Mutations in a nanobody designed against Leptospira Gam-like protein

The target is the Gam-like protein of Leptospira interrogans, possibly a single domain of it: MFGNVDTVRERFALSEKQLDEISKINEKHKKEHLKWLQKISPIEIKLEGLLMEPNVDLVKIRKLLVEIGKYSAEIRINQISHRLAIEKVLTQDQKSKIKEQRPESKFPVNLFSPERIILPIQGILH

The starting binder is a nanobody, numbered sequentially along its chain: QVQLVESGGGVVQTGDSLMLSCTVSGHTSDILVMGWFRQTPRKQREFVAAISWTDGKAIYGNSVKGRFTVSRDNAKNMVYLRMNSLKPEDTAVYFCAVIRQYPFSIIRESSYDYWGQGTQVTVSS

Backbone model:
């Protein structure tokens, strides 16, 4: 498992204060991520129910998809905010080292999260 | 890491009722959807039912609609499948499954993150 905090600490010489701040940032953004997923899941169940009806009502389907899209955007905003908050904790030298060691890749790597985030479009990038 | 354990399977006769239980343990604070699937030999797993962990709204596969009911008990971390008016074609291994990450395409088995070991239900003619 790559990307855990101890591995990143050694590779980029993070201070104890930086590690503490990053841990708090990770926890805050993890909670917000869950909040948006909890908004989506009941809508997806309603959507699947409508798709199972003999006459599929595209007007209702569109409304649900727009609502899902709204919350999906909030998830993306939270991911961007998470990255920006981590970057504010790092020194310029540390940021430069991360850029040097992050080659152009098909798959995003979250250096500060032990969990991998697999984007829904990751299969398209192949 | 979530563990799922089904129970309540057995041998019953056509027309009988049976209730399956699924106990969820481990990291359960982020469960989004619980689902039931079933599998007969040489077939892909068939969607049976799903329930939203947050509001209890449920959906059912067409072959079981009106006969099966899914319910949940969040305090006990349990989900149930009550199966009424059982038929020989309901004979299968029944699996409980959970979505924790991406609650899309919830009738597809590939959307589920963790699975139980399954429990056998056999319906005699």
């Amino acid at each position: 498992m790559f990307g855990n905090v101890d591995t990143v600490r050694e590779r980029f010489a993070l201070s104890e204060k930086q590690l503490d701040e990053i841990s708090k940032i990770n926890e805050k953004h993890k909670k917000e991520h869950l909040k948006w997923l909890q908004k989506i899941s009941p809508i997806e169940i309603k959507l699947e129910g409508l798709l199972m009806e003999p006459n599929v009502d595209l007007v209702k389907i569109r409304k649900l998809l727009v609502e899902i899209g709204k919350y999906s955007a909030e998830i993306r905003i939270n991911q961007i905010s998470h990255r920006l908050a981590i970057e504010k904790v790092l020194t310029q030298d540390q940021k430069s080292k991360i850029k040097e060691q992050r080659p152009e890749s098909k798959f995003p790597v979250n250096l500060f999260s032990p969990e991998r985030i697999i984007l829904p479009i990751q299969g398209i990038l192949h | 890491q979530v563990q799922l354990v089904e129970s309540g399977g057995g041998v019953v006769q056509t027309g009988d009722s049976l209730m399956l239980s699924c106990t969820v343990s481990g990291h359960t604070s982020d469960i989004l959807v619980m689902g039931w699937f079933r599998q007969t030999p040489r077939k892909q797993r068939e969607f049976v039912a799903a329930i939203s962990w947050t509001d209890g709204k449920a959906i059912y596969g067409n072959s079981v609609k009106g006969r099966f009911t899914v319910s949940r008990d969040n305090a006990k971390n349990m989900v149930y499948l009550r199966m009424n008016s059982l038929k020989p074609e309901d004979t299968a291994v029944y699996f409980c499954a959970v979505i924790r990450q991406y609650p899309f395409s919830i009738i597809r088995e590939s959307s589920y993150d963790y699975w139980g070991q399954g429990t056998q239900v056999t319906v005699s003619s």

All structures here are computed rather than measured, as is every judgment that a mutation strengthens binding, weakens it or leaves it alone.

The first mutant combines P103S, F104Q and I106E in the binder's CDR3, and the result is a large predicted loss. In the starting design, P103 rests against target L37, I40 and S41, F104 against target I40 and E44, and I106 against target I45 and E48. The mutant cannot be placed reliably on the target. Replacing nonpolar side chains with polar ones probably removes the cover from this helical surface, and E106 may also be repelled by target E48, although the individual effects cannot be separated.

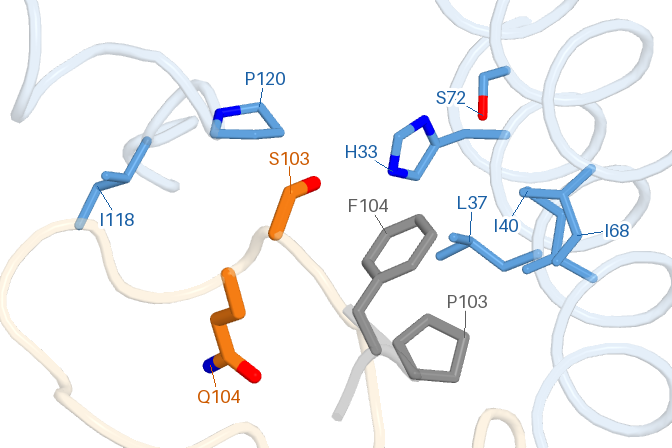
F104Q and P103S, with the mutant laid onto the earlier design's pose near target L37 and I40, showing old side chains in gray, new ones in orange and target residues in blue. Throughout, dashed lines are the polar contacts of just the one model drawn; the description keeps to bonds found in a majority of the models.

R100P, also in CDR3, ranks far lower than the starting design. R100 only grazes target L37, yet the mutant has no dependable binding pose. So small a contact does not explain the result. Proline restricts the backbone and lacks an amide hydrogen, so it may distort the loop that presents the neighboring contact residues.

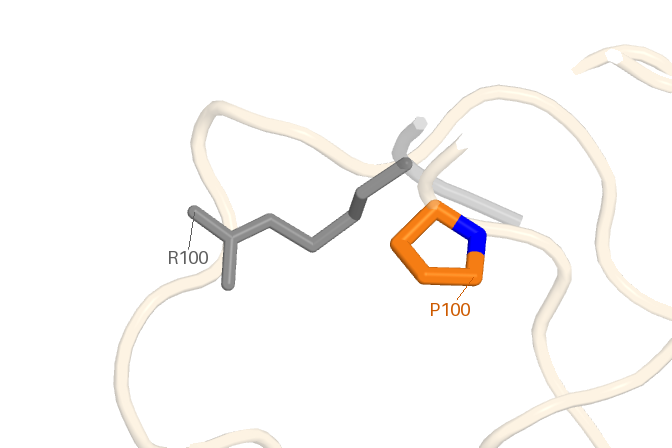
R100P in the binder, with no target residue near enough to be drawn.

T54S in CDR2, together with Y102L and F104Y in CDR3, underperforms in silico. S54 keeps the threonine's contact with target Q38 and adds a hydrogen bond to its backbone. Position 102 moves from target P120 to L37, I40 and S41, while Y104 has no lasting contact where phenylalanine met I40 and E44. Binder S105 and the backbone of I106 gain hydrogen bonds to target E48, but binder P103 leaves I40 and S41, and framework F47 leaves target M52. The new hydrogen bonds apparently do not make up for the rearranged packing.

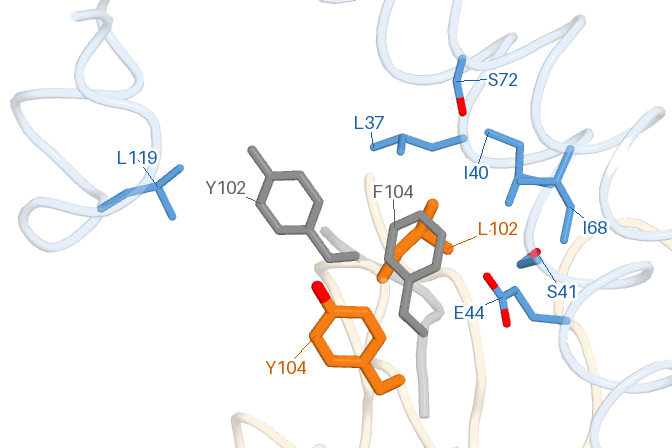
F104Y and Y102L, with target residues including L37, I40, S41 and E44.

With S29N, D30E and L32Q in CDR1, the binder is much less likely to bind, by the model. Originally, S29 brushes target L34 and Q38, D30 lies against L34, and L32 covers L37 and Q38. No trustworthy pose emerges for the mutant. Putting a polar amide where leucine met a target leucine is a plausible cause, but the other mutations may contribute.

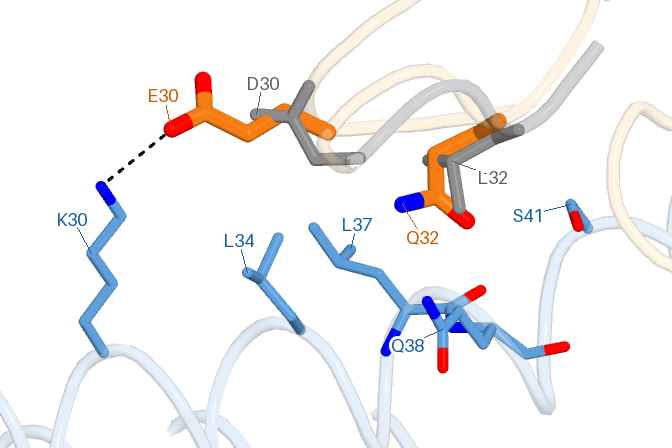
L32Q and D30E, with target residues including L34, L37 and Q38.

The combination of L32E, K57P and P103A is predicted to impair binding severely. It alters L32 and P103, which both contact target L37, and the CDR2 residue K57, which here makes only a glancing contact with target I45. The model again fails to settle on a pose. A charge beside L37 could be costly, as could moving prolines into one loop and out of another.

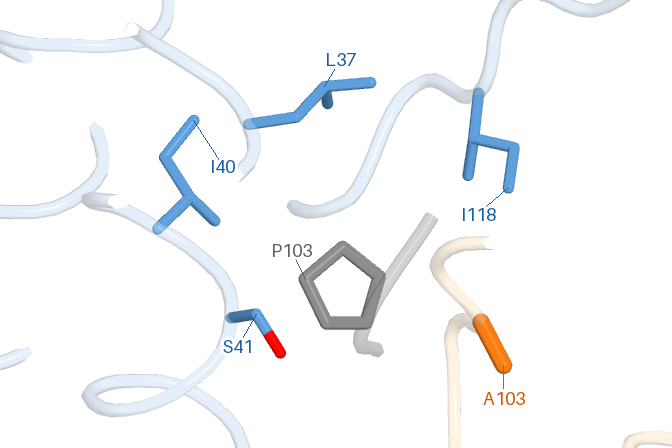
P103A, with target L37, I40, S41 and I118.

A mutant carrying V33A, S52T and F104Y ranks far lower. In the starting design, V33 in CDR1 meets target I45, S52 in CDR2 meets target P42, and F104 meets target I40 and E44. The mutant's placement is too uncertain to assign new contacts. Alanine may leave a gap over I45 and the branched threonine may crowd P42, but neither is tested alone. The starting design remains the best design so far.

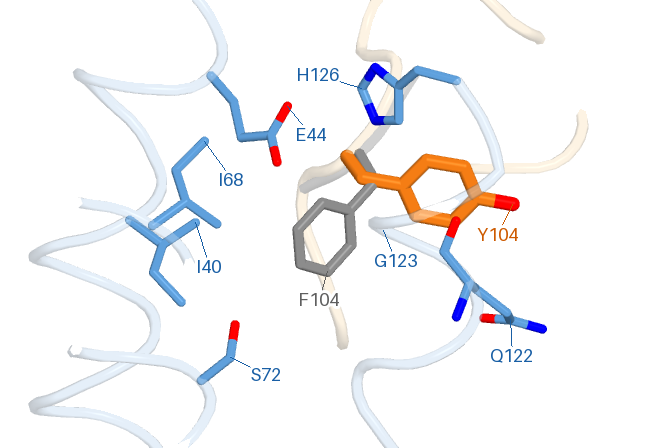
F104Y, with target residues including I40 and E44.

The single CDR2 mutation I59T gives a predicted gain. Isoleucine spans target I45, E48, G49 and M52, whereas threonine retains only I45. Binder F47 also loses its contact with M52, and framework N62 forms a hydrogen bond to the M52 backbone. The smaller, more polar side chain may let this edge of the binder settle differently, exchanging packing for a polar contact. I59T is carried forward.

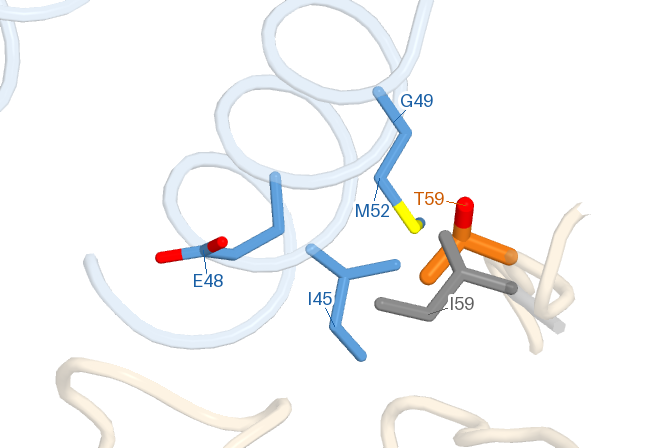
I59T, with target I45, E48, G49 and M52.

Adding T54S and F104T while reversing that mutation with T59I leaves predicted binding about level with the best design so far. S54 again makes a hydrogen bond to the backbone of target Q38, and I59 regains target E48 and G49. T104 gives up target I40 and only skims E44, which binder I106 now contacts. The N62 hydrogen bond disappears, as does the contact between binder V33 and target I45. Gains and losses may cancel, and the result suggests that the phenylalanine at 104 is dispensable. These mutations are not kept.

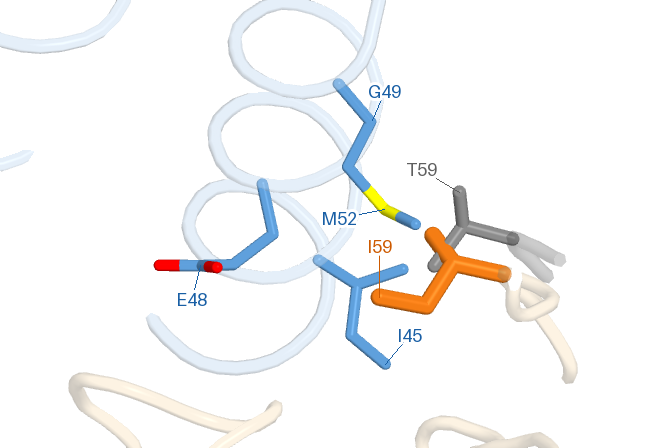
T59I, with target I45, E48, G49 and M52.

S52A in CDR2 outperforms the best design so far in silico. Both serine and alanine sit against target P42, so the contacts alone do not explain the difference. A likely reason is that a methyl group suits the nonpolar proline ring better than a hydroxyl, which is costly to bury without a partner. S52A is kept alongside I59T.

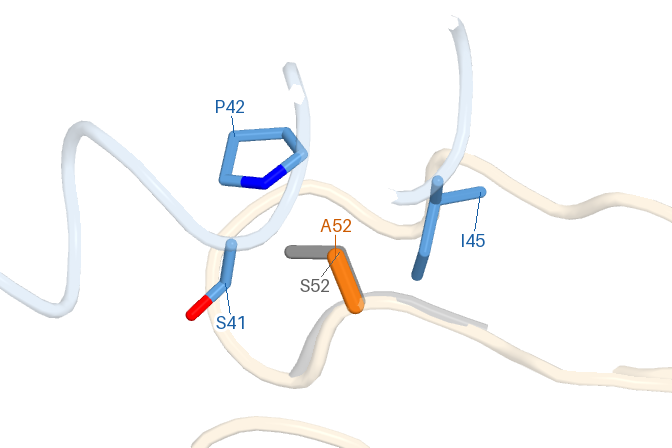
S52A, with target S41, P42 and I45.

Enlarging the same residue with A52V produces a predicted loss. Valine reaches target S41 and I45 as well as P42, but its neighbors lose out: binder V33 no longer meets I45, and binder D55 and K57 no longer meet P42. The branched side chain seems to prop the surrounding loops away from the helix. Alanine stays.

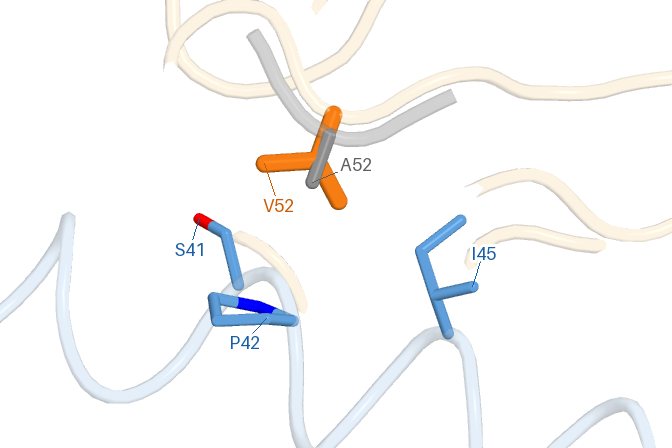
A52V, with target S41, P42 and I45.

I106V in CDR3 makes no appreciable difference to the ranking. Valine contacts target I45 and E48 just as isoleucine does, which suggests that either branched nonpolar side chain is adequate here. Isoleucine is retained.

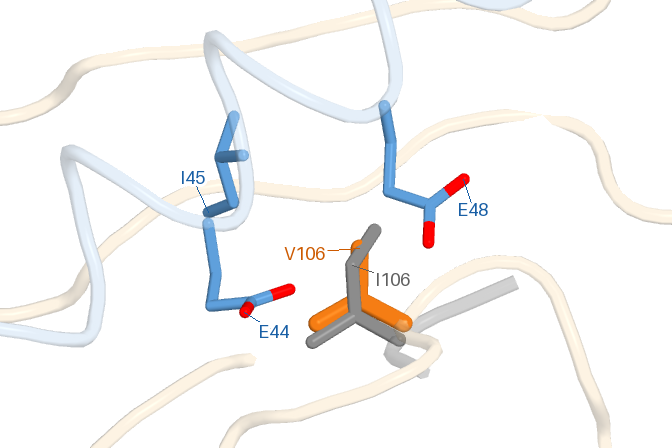
I106V, with target E44, I45 and E48.

K57F in CDR2 is likewise neutral in silico. In the best design so far, K57 lies along target P42, I45 and K46. Phenylalanine keeps I45 and K46 but loses P42, and binder P103 loses target L37. The ring can apparently stand in for the lysine's aliphatic stem without offering a net advantage, and it is not adopted.

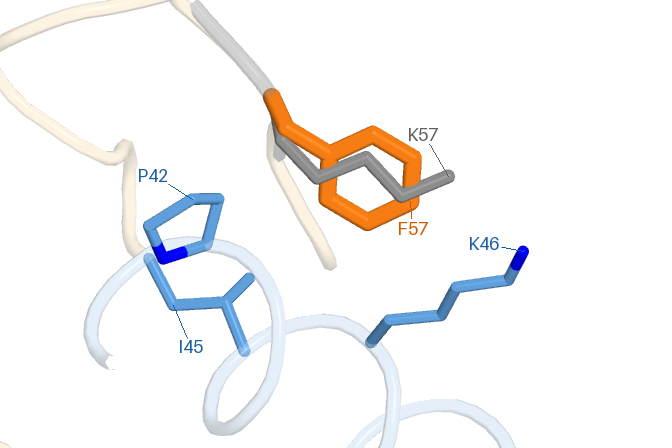
K57F, with target P42, I45 and K46.

D30V, T54Q and Y102G, one in each CDR, together bring a large predicted loss. V30 still contacts target L34, and Q54 still contacts target Q38. Y102 has no persistent target contact in the best design so far, and glycine only brushes L37. The clearer changes are next door, where binder P103 loses target L37 and F104 loses target I40. Glycine may loosen CDR3, but that explanation is uncertain with two other mutations present.

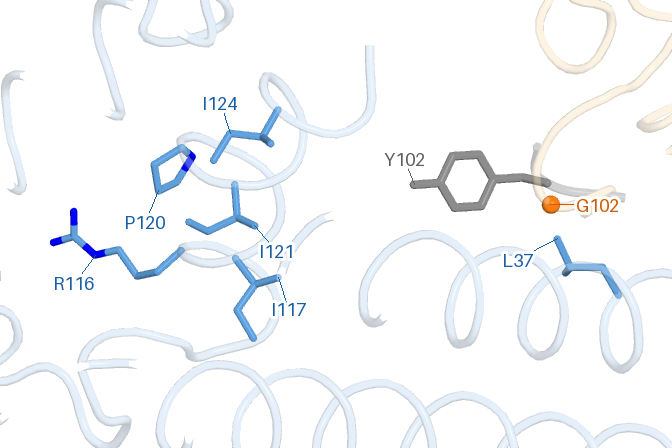
Y102G, with target residues including L37 and P120.

The mutant with K57T, Y102D and F104T is predicted to improve binding. T57 preserves the lysine's contacts with target P42, I45 and K46 while removing a positive charge near K46. D102, like the tyrosine, stays largely clear of the target. T104 trades contacts with target I40 and E44 for a light touch on E44, and binder P103 now reaches E44. Less charge repulsion or a better seated CDR3 could account for the gain, though no single mutation can be credited. All three are carried forward.

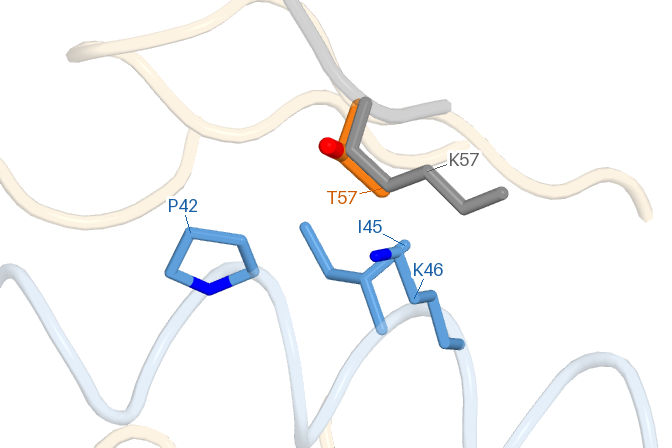
K57T, with target P42, I45 and K46.

A52D ranks far lower than the best design so far. The binder adopts a different pose, in which D52 leaves target P42, contacts L34 and Q38, and forms a hydrogen bond to Q38. A carboxylate is probably poorly tolerated in the tight, nonpolar space against P42, and the mutation is discarded.

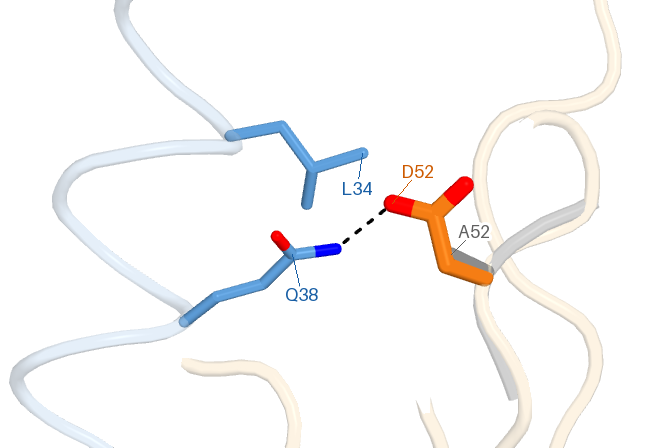
A52D, with the previous binder laid onto the new pose and target L34 and Q38 drawn.

The best design overall carries S52A, K57T, I59T, Y102D and F104T. It ranks far higher than the starting design, and its interface is predicted with confidence.

Its sequence is: QVQLVESGGGVVQTGDSLMLSCTVSGHTSDILVMGWFRQTPRKQREFVAAIAWTDGTATYGNSVKGRFTVSRDNAKNMVYLRMNSLKPEDTAVYFCAVIRQDPTSIIRESSYDYWGQGTQVTVSS

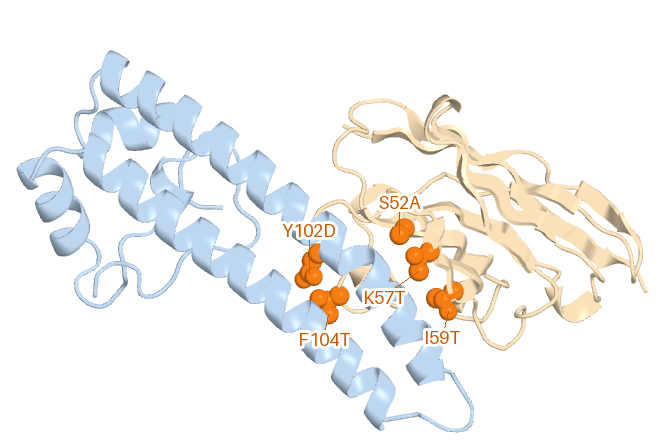
The final complex, with the target in pale blue, the binder in pale orange and the side chains that differ from the start as orange spheres.

The predictions favor a binder that fits closely along the target's helical surface from L34 to M52. At one end, binder D30, L32 and T54 cover target L34, L37 and Q38. In the middle, target P42 is best met by a small nonpolar residue at binder position 52, namely alanine, with D55 and T57 alongside. Target I45 gathers binder V33, T57, T59 and I106, all compact branched side chains, and valine serves about as well at 106. Threonine at 59 accompanies a hydrogen bond from binder N62 to the target M52 backbone. In CDR3, P103 covers target L37, S41 and E44, and I106 and I107 meet target E48, while positions 102 and 104 need not be aromatic.

The predictions disfavor extra bulk or negative charge at binder position 52 and proline at 100. Less certainly, because the mutations come in groups, they argue against polar replacements at L32 and I106, loss of P103, tyrosine at 104 and glycine at 102. Added contacts or hydrogen bonds are not enough in themselves, and the model tends to prefer side chains that let their neighbors stay seated on the helix.